Reading side-chain swaps in a minibinder for a 14-3-3 protein

The target is a eukaryotic 14-3-3 domain-containing protein.

Target sequence: MEKEREQQVYLARLAEQAERYDEMVEAMKSVAKLDVELTVEERNLLSVGYKNVIGARRASWRILSSIEQKEEAKGNEQNVKRIKDYRQRVEDELSKICNDILSVIDKHLIPSSSTGESTVFYYKMKGDYFRYLAEFKAGDDRKEAADQSLKAYEVR

Starting binder sequence: DEIAKFLIASLENADDEDDFDFAEFIIKFEAEESDSPEAKEYLEEMGDGDWSKEDLYDLIELMMQ

The predicted pose of the binder on its target:
């Protein structure tokens, strides 16, 4: 267990240096699932990994939304439909990533947290990833994500 | 009401340039979709320049009027 944990943390450090953020996330998720309190370094590695993985998709979403608005203003209905279809694929990835880390936070990280510092860290993360859901969700789904984000940030 | 709280929280919890850029994008989007002529006028006046955090708070406040 200790050896496996140390091996996964080392792998996460290598993955970060190599800019292989999917592998970085998988390594640190394995550590989180051990249900032990993470160190400051381990929390930061987990956070950096997910921030990079989600960040690529958040940037893509912004670009596609901007292009969609321009095409809609021009009346290019066919292009708007094509952009919406592509943006939906990005939104599916965003949902998967956010729900993945939110599940890890709720099932493994908060339950293993015993210090004020780690608890504040995890609730900040929870607020962040609900915020990212709210950035692209619509209607009742957006309202729920925003409410959950605000609620999480208030734990501080 | 709840939208304004969320937009403020987005600015308050922005940790890096990507977070700020997204908060800026969302706030501008909500301002364009709002019923506030003052917010829309402010958005047009400021244009595509560099928006500060304070500029975005001002925009949110105009949306709430």
């Amino acid at each position: 267990m200790e050896k496996e944990r140390e091996q996964q943390v080392y792998l996460a450090r290598l993955a970060e240096q190599a800019e292989r953020y999917d592998e970085m996330v998988e390594a640190m998720k394995s550590v989180a699932k051990l249900d032990v309190e993470l160190t400051v370094e381990e929390r930061n590695l987990l956070s950096v990994g997910y921030k990079n993985v989600i960040g690529a998709r958040r940037a893509s979403w912004r670009i596609l939304s901007s292009i969609e608005q321009k095409e809609e203003a021009k009346g290019n209905e066919q292009n708007v439909k094509r952009i919406k279809d592509y943006r939906q694929r990005v939104e599916d990835e965003l949902s998967k990533i956010c729900n993945d880390i939110l599940s890890v936070i709720d099932k493994h990280l908060i339950p293993s947290s015993s210090t004020g510092e780690s608890t504040v860290f995890y609730y900040k993360m929870k607020g962040d990833y609900f915020r990212y859901l709210a950035e692209f969700k619509a209607g009742d789904d957006r309202k729920e994500a925003a409410d959950q984000s605000l609620k999480a940030y208030e734990v501080r | 009401d709840e939208i304004a709280k969320f937009l403020i929280a987005s600015l308050e919890n922005a940790d890096d340039e990507d977070d700020f850029d997204f908060a800026e994008f969302i706030i501008k989007f909500e301002a364009e979709e709002s019923d506030s002529p003052e917010a829309k006028e402010y958005l047009e006046e400021m244009g595509d320049g560099d928006w500060s955090k304070e500029d975005l708070y001002d925009l949110i406040e105009l949306m709430m009027q």

All structures and effects on binding described here are computed predictions, with no laboratory measurement behind them.

True or false: the mutant with binder swaps S10D and D15G binds less tightly than the starting design, our current lead. Prediction: true, far less tightly. In the lead, binder S10 grazes target R131, while D15, in a binder loop, forms a salt bridge with target K124. The mutant finds no reliable pose. Glycine cannot make that bridge and may loosen the loop, but either swap could be responsible.

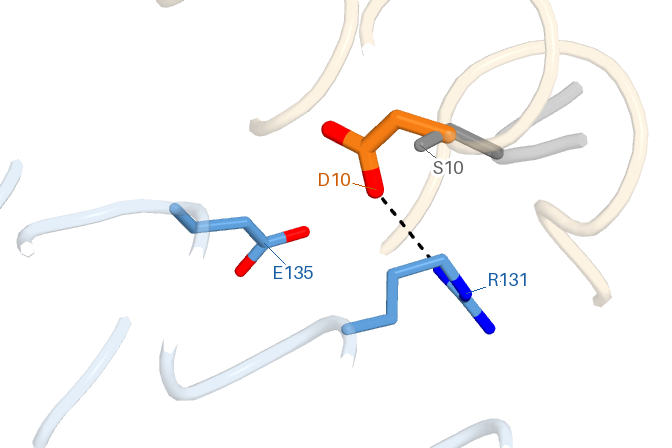
Binder swap S10D beside target R131 and E135, with the old side chain gray, the new one orange and target residues blue. Dashes in these pictures mark polar contacts in a single prediction; the text follows the consensus of the predictions, so the two can differ.

Would F6W with E30S leave the binder binding any differently from the current lead? Prediction: yes, more weakly. F6, on the binder's first helix, rests against target R131, A134 and A146; the larger tryptophan trades R131 for E135. Serine gives up the salt bridge from binder E30 to target R142, and binder K5 leaves target L150. Both swaps may contribute.

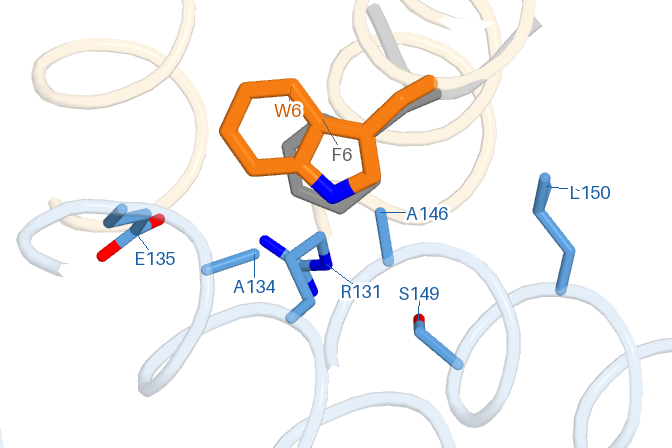
F6W among target R131, A134, E135 and A146.

Is the D16P and D19N mutant an improvement over the current lead? Prediction: no, a large step backward. Both binder aspartates pair with target K51, and D19 also pairs with target R58 and hydrogen-bonds to Y132. With neutral replacements the binder cannot be placed confidently, which suggests that this basic patch wants acidic partners, although proline may also distort the loop.

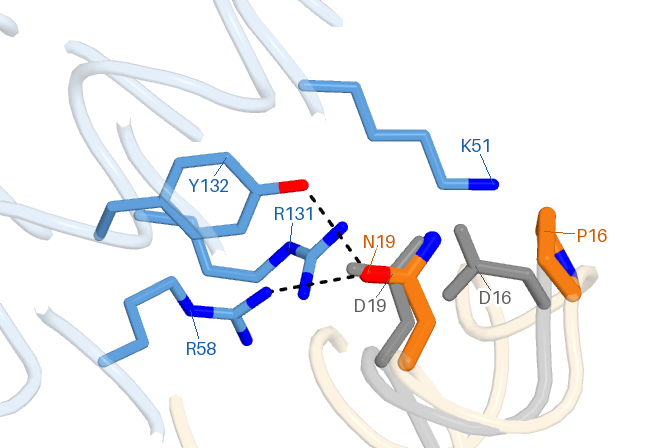
D16P and D19N near target K51, R58 and Y132.

Does F22R with F29E favor binding or disfavor it? Prediction: it strongly disfavors it. On the binder's second helix, F22 nestles among target R58, W61, R62 and E135, while F29 only brushes target Q69. No dependable pose emerges. The two target arginines plausibly repel a third, though the swaps are not separated here.

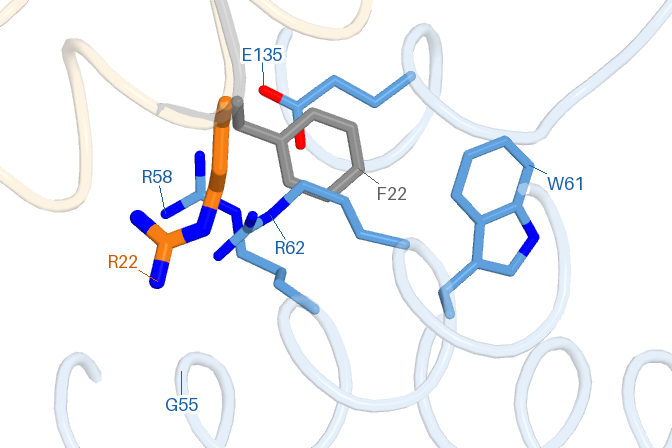
F22R, overlaid on the lead's pose, with target R58, W61, R62 and E135.

Would you expect F6K to help this binder engage the target? Prediction: no, it should hinder engagement severely. This swap alone leaves the binder without a settled position. A flexible, charged lysine is probably a poor substitute for a ring that covers target A134 and A146, especially next to the target's positive R131.

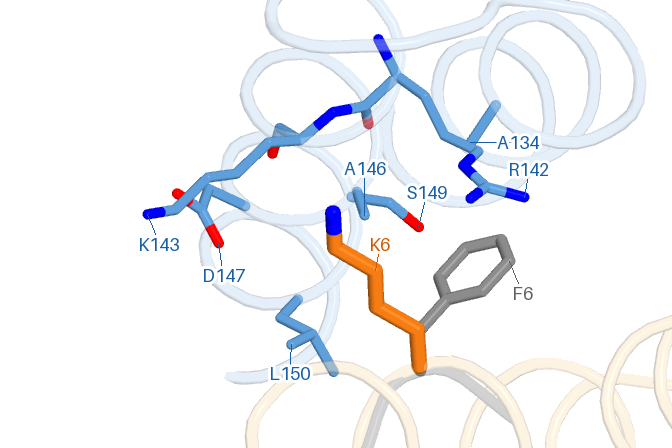
F6K, overlaid on the lead's pose, near target A134, R142 and A146.

Does K5F with F6Q help or hurt? Prediction: it hurts badly. In the lead, binder K5 leans on target L150, next to the patch that binder F6 occupies. The mutant yields no convincing complex, so a ring placed one position earlier apparently cannot make up for the original pair.

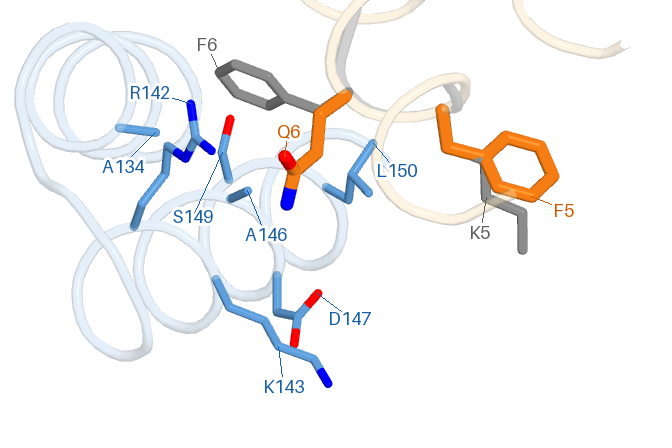
K5F and F6Q, overlaid on the lead's pose, near target A134, A146 and L150.

True or false: the F6Y and S10D mutant binds less tightly than the current lead. Prediction: true, it binds less tightly. Tyrosine keeps target A134 but exchanges R131 and A146 for R142. The new aspartate forms a salt bridge with target R131, yet sits close to the negative E135. Binder D19 also loses its hydrogen bond to target Y132, among other shifts. The new bridge seems too little to offset these costs.

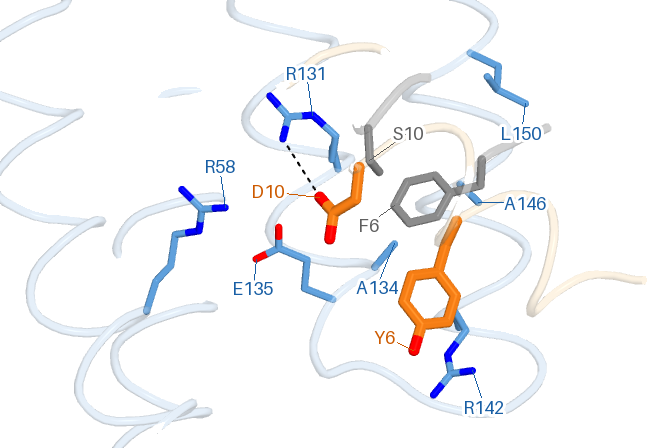
F6Y and S10D with target R131, A134, E135 and R142.

Would S10F make the binder bind any differently? Prediction: yes, much more weakly. Serine makes only glancing contact with target R131, yet phenylalanine leaves no trustworthy pose. A position with little contact may still have no room for a large ring.

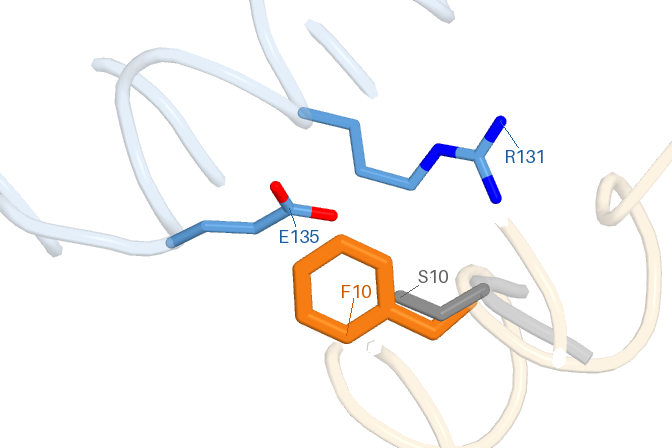
S10F next to target R131 and E135.

Is D21Q an improvement over the current lead? Prediction: no, it is on par. Binder D21, on the second helix, hardly reaches target R62, whereas glutamine lies against it and makes a hydrogen bond. The closer contact may merely repay the lost charge attraction. The swap is not kept.

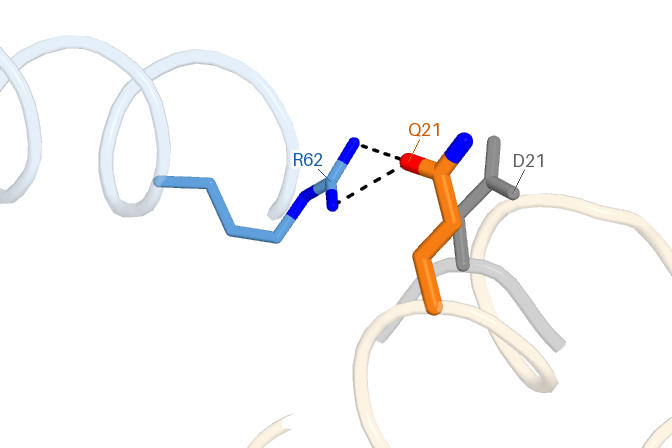
D21Q beside target R62.

Does D15M with F22D favor binding or disfavor it? Prediction: it disfavors it heavily. Methionine cannot form the salt bridge to target K124, and aspartate offers little surface to target W61, even though its charge complements the nearby R58 and R62. The binder's placement becomes uncertain, and either loss could explain that.

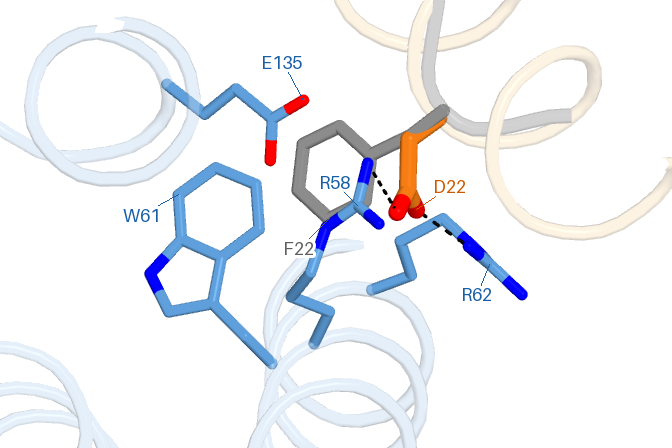
F22D among target R58, W61, R62 and E135.

Would you expect F22R with D48N to help engagement? Prediction: no, it should hinder it. The binder adopts a different pose, with its R22 against target R131 and Y153 and near the like-charged K124. Binder position 48, in a loop, has no lasting target contact before or after, so the arginine is the likelier cause.

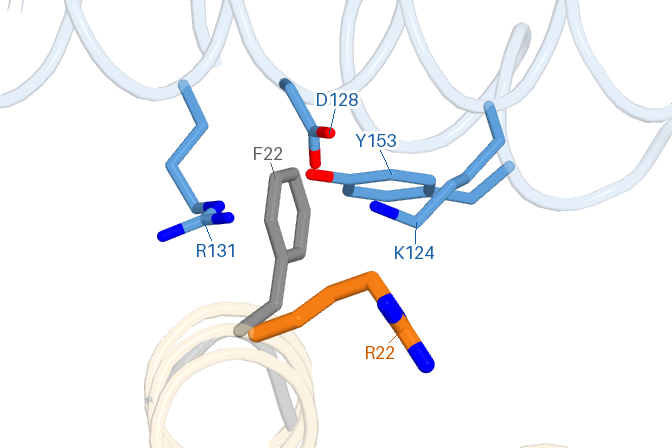
F22R near target K124, R131 and Y153, with the lead overlaid on the mutant's pose.

Does F22I help or hurt? Prediction: it helps. Isoleucine keeps target R58, R62 and E135 while letting go of W61. Binder F25 gains target S66 and Q69, although the first helix sheds some contacts, including binder K5 with target L150. A smaller hydrophobic side chain may let the second helix seat better while still covering the arginines' carbon stems. This mutant becomes the current lead.

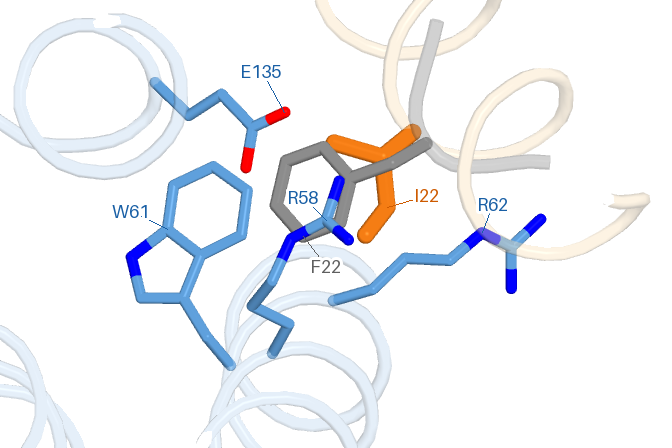
F22I among target R58, W61, R62 and E135.

True or false: adding N13F and I26N makes the current lead bind less tightly. Prediction: true, by a wide margin. Binder position 13 keeps its backbone hydrogen bond to target R131 and its contact with Y153, but phenylalanine only touches target R156, where asparagine makes a hydrogen bond. At binder position 26, asparagine nearly loses the contact that isoleucine has with target E135. Either loss may matter.

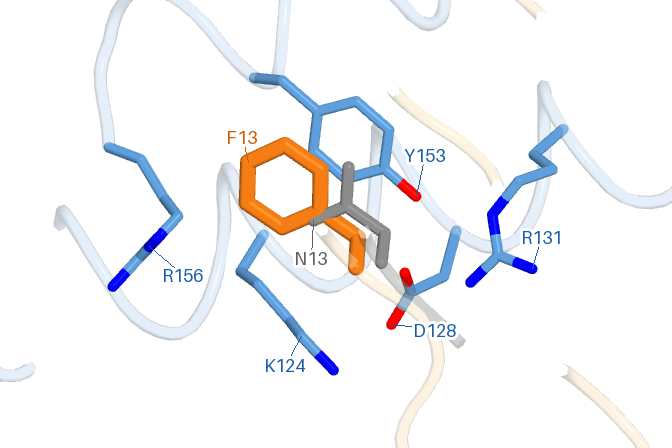
N13F beside target R131, Y153 and R156.

Would E2T with M64E leave the binder binding any differently? Prediction: yes, more strongly. Binder E2 puts a negative charge near target D147; threonine removes it and settles against target A146 and D147. Binder I3, K5 and F6 gain contacts with target R142, L150 and E135, respectively. Position 64, on the binder's fourth helix, makes no consistent contact, so relief of repulsion is the likelier reason, though it is not isolated. Both swaps join the current lead.

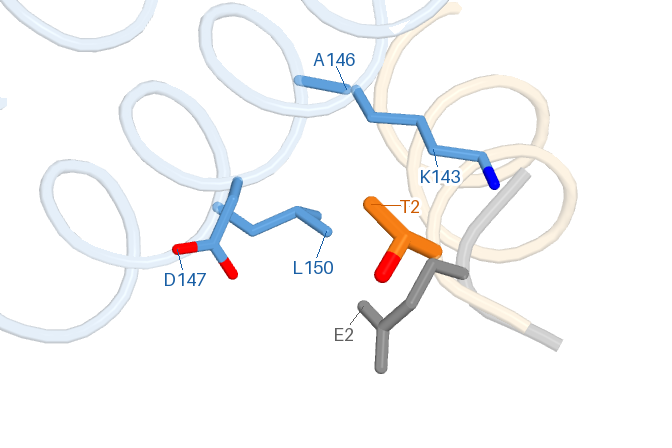
E2T near target K143, A146 and D147.

Is the F25H and E30D mutant an improvement over the current lead? Prediction: yes, an improvement. Histidine retains target W61, S65 and S66, trades Q69 for R62, and adds a hydrogen bond to S65. A polar ring seems suited to this mix of aromatic and polar neighbors. The shorter acid at binder position 30 preserves the salt bridge to target R142. The credit cannot be divided, and both swaps are carried forward.

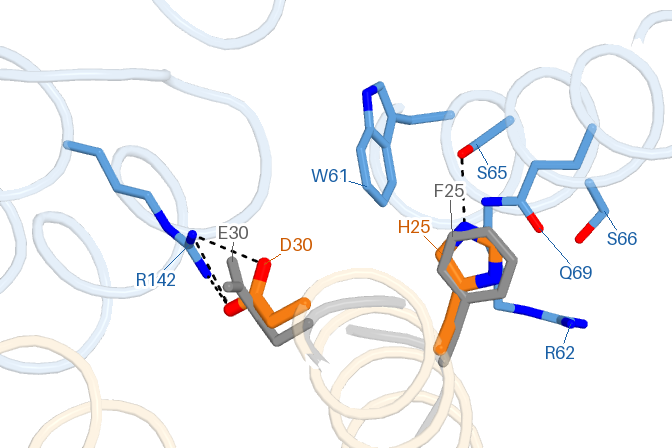
F25H and E30D with target W61, R62, S65, S66 and R142.

Does S10R with I26L favor binding or disfavor it? Prediction: it sharply disfavors it. Binder S10 lies just beside target R131, and binder I26 fits against target W61 and E135; the mutant has no well-defined pose. Arginine probably brings crowding and like charge, though leucine's different branching may also play a part.

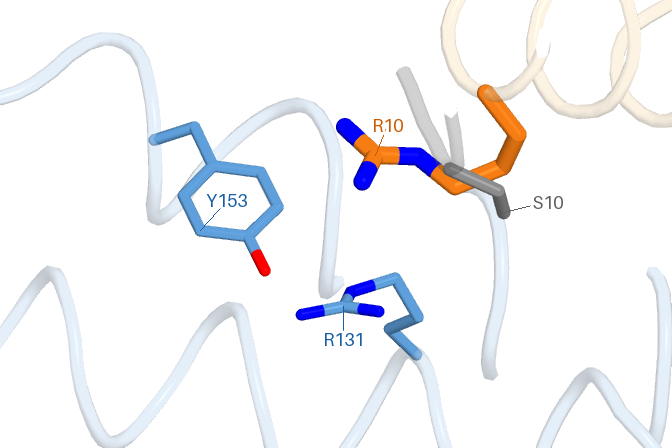
S10R near target R131 and Y153.

Would you expect H25T with D30Y to help the binder engage? Prediction: no, it should hinder engagement greatly. Threonine hydrogen-bonds to target R62 but lacks histidine's broad packing and its bond to target S65. Tyrosine touches target R142 without a salt bridge. Binder T2 and I3 also lose contacts, and a new bridge from binder D21 to target R62 apparently cannot compensate.

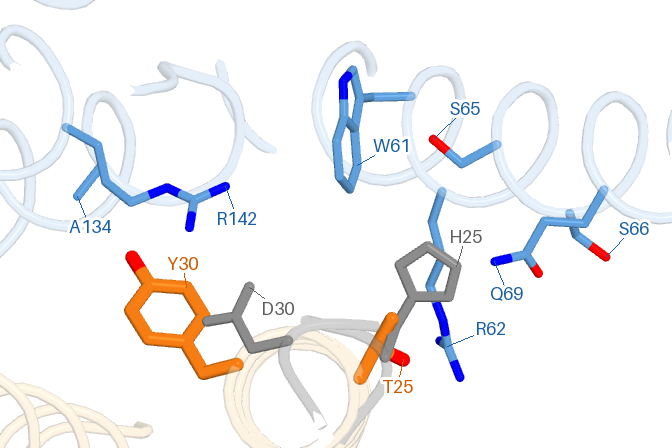
H25T and D30Y with target W61, R62, S65 and R142.

Does F29Y help or hurt? Prediction: neither. Tyrosine makes fuller contact with target Q69, which phenylalanine only skims. That contact appears to add little, and the current lead keeps F29.

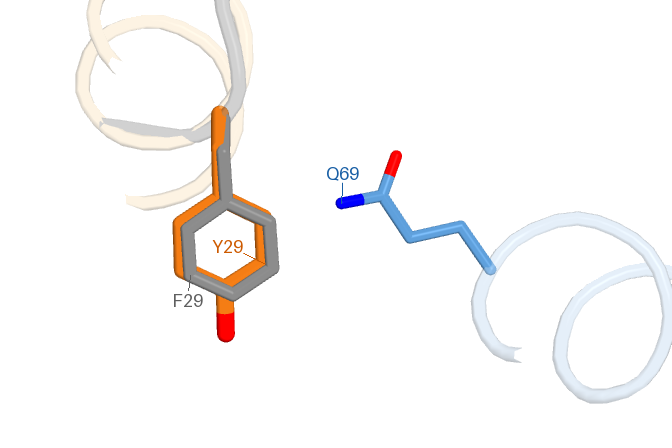
F29Y beside target Q69.

True or false: the I22K mutant binds less tightly than the current lead. Prediction: true, far less tightly. Lysine keeps target R62 and E135 but loses R58, and binder H25 comes away from target W61 and R62. As with the arginine and aspartate mutants, the likely lesson is that this site prefers a nonpolar side chain despite its charged surroundings.

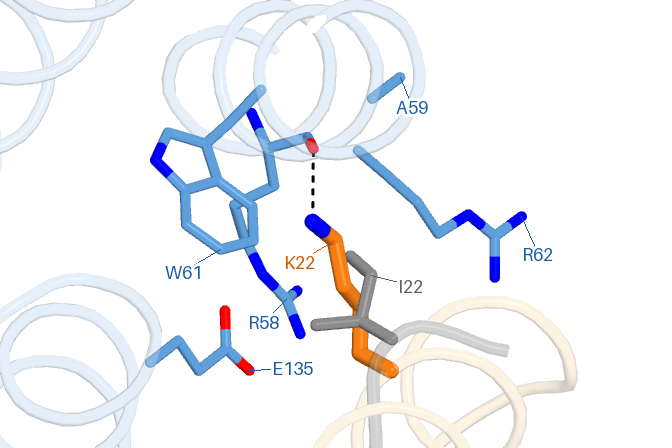
I22K among target R58, W61, R62 and E135.

The best design overall carries E2T, F22I, F25H, E30D and M64E. It is predicted to bind far better than the start, with a confidently modelled interface.

Final binder sequence: DTIAKFLIASLENADDEDDFDIAEHIIKFDAEESDSPEAKEYLEEMGDGDWSKEDLYDLIELMEQ

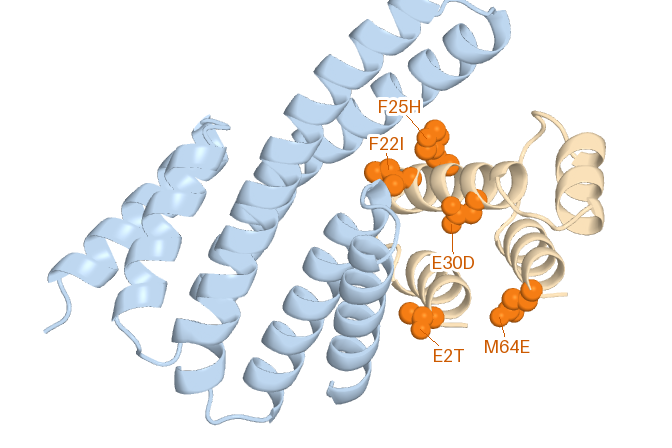
The whole final complex, with the target pale blue, the binder pale orange and side chains that differ from the start as orange spheres.

The predictions favor a binder with hydrophobic anchors on its first two helices: phenylalanine at position 6 against target R131, A134 and A146, and isoleucine at 22 against target R58, R62 and E135, with binder I26 alongside. Around these they favor acids facing the target's basic residues, with binder D15, D16, D19 and D30 meeting target K124, K51, R58 and R142, respectively. The preferred design also has hydrogen-bonding side chains at binder positions 13 and 25, asparagine for target R156 and histidine for target S65, and a small neutral residue at position 2 beside target D147. Apart from positions 6 and 22, these preferences rest on paired swaps and are less certain.

The predictions argue against charge at binder position 22, replacing the phenylalanine at 6, bulk or charge at 10, and stripping away the salt-bridging acids. Extra contact from binder positions 21 and 29 brings no predicted gain in the swaps tried.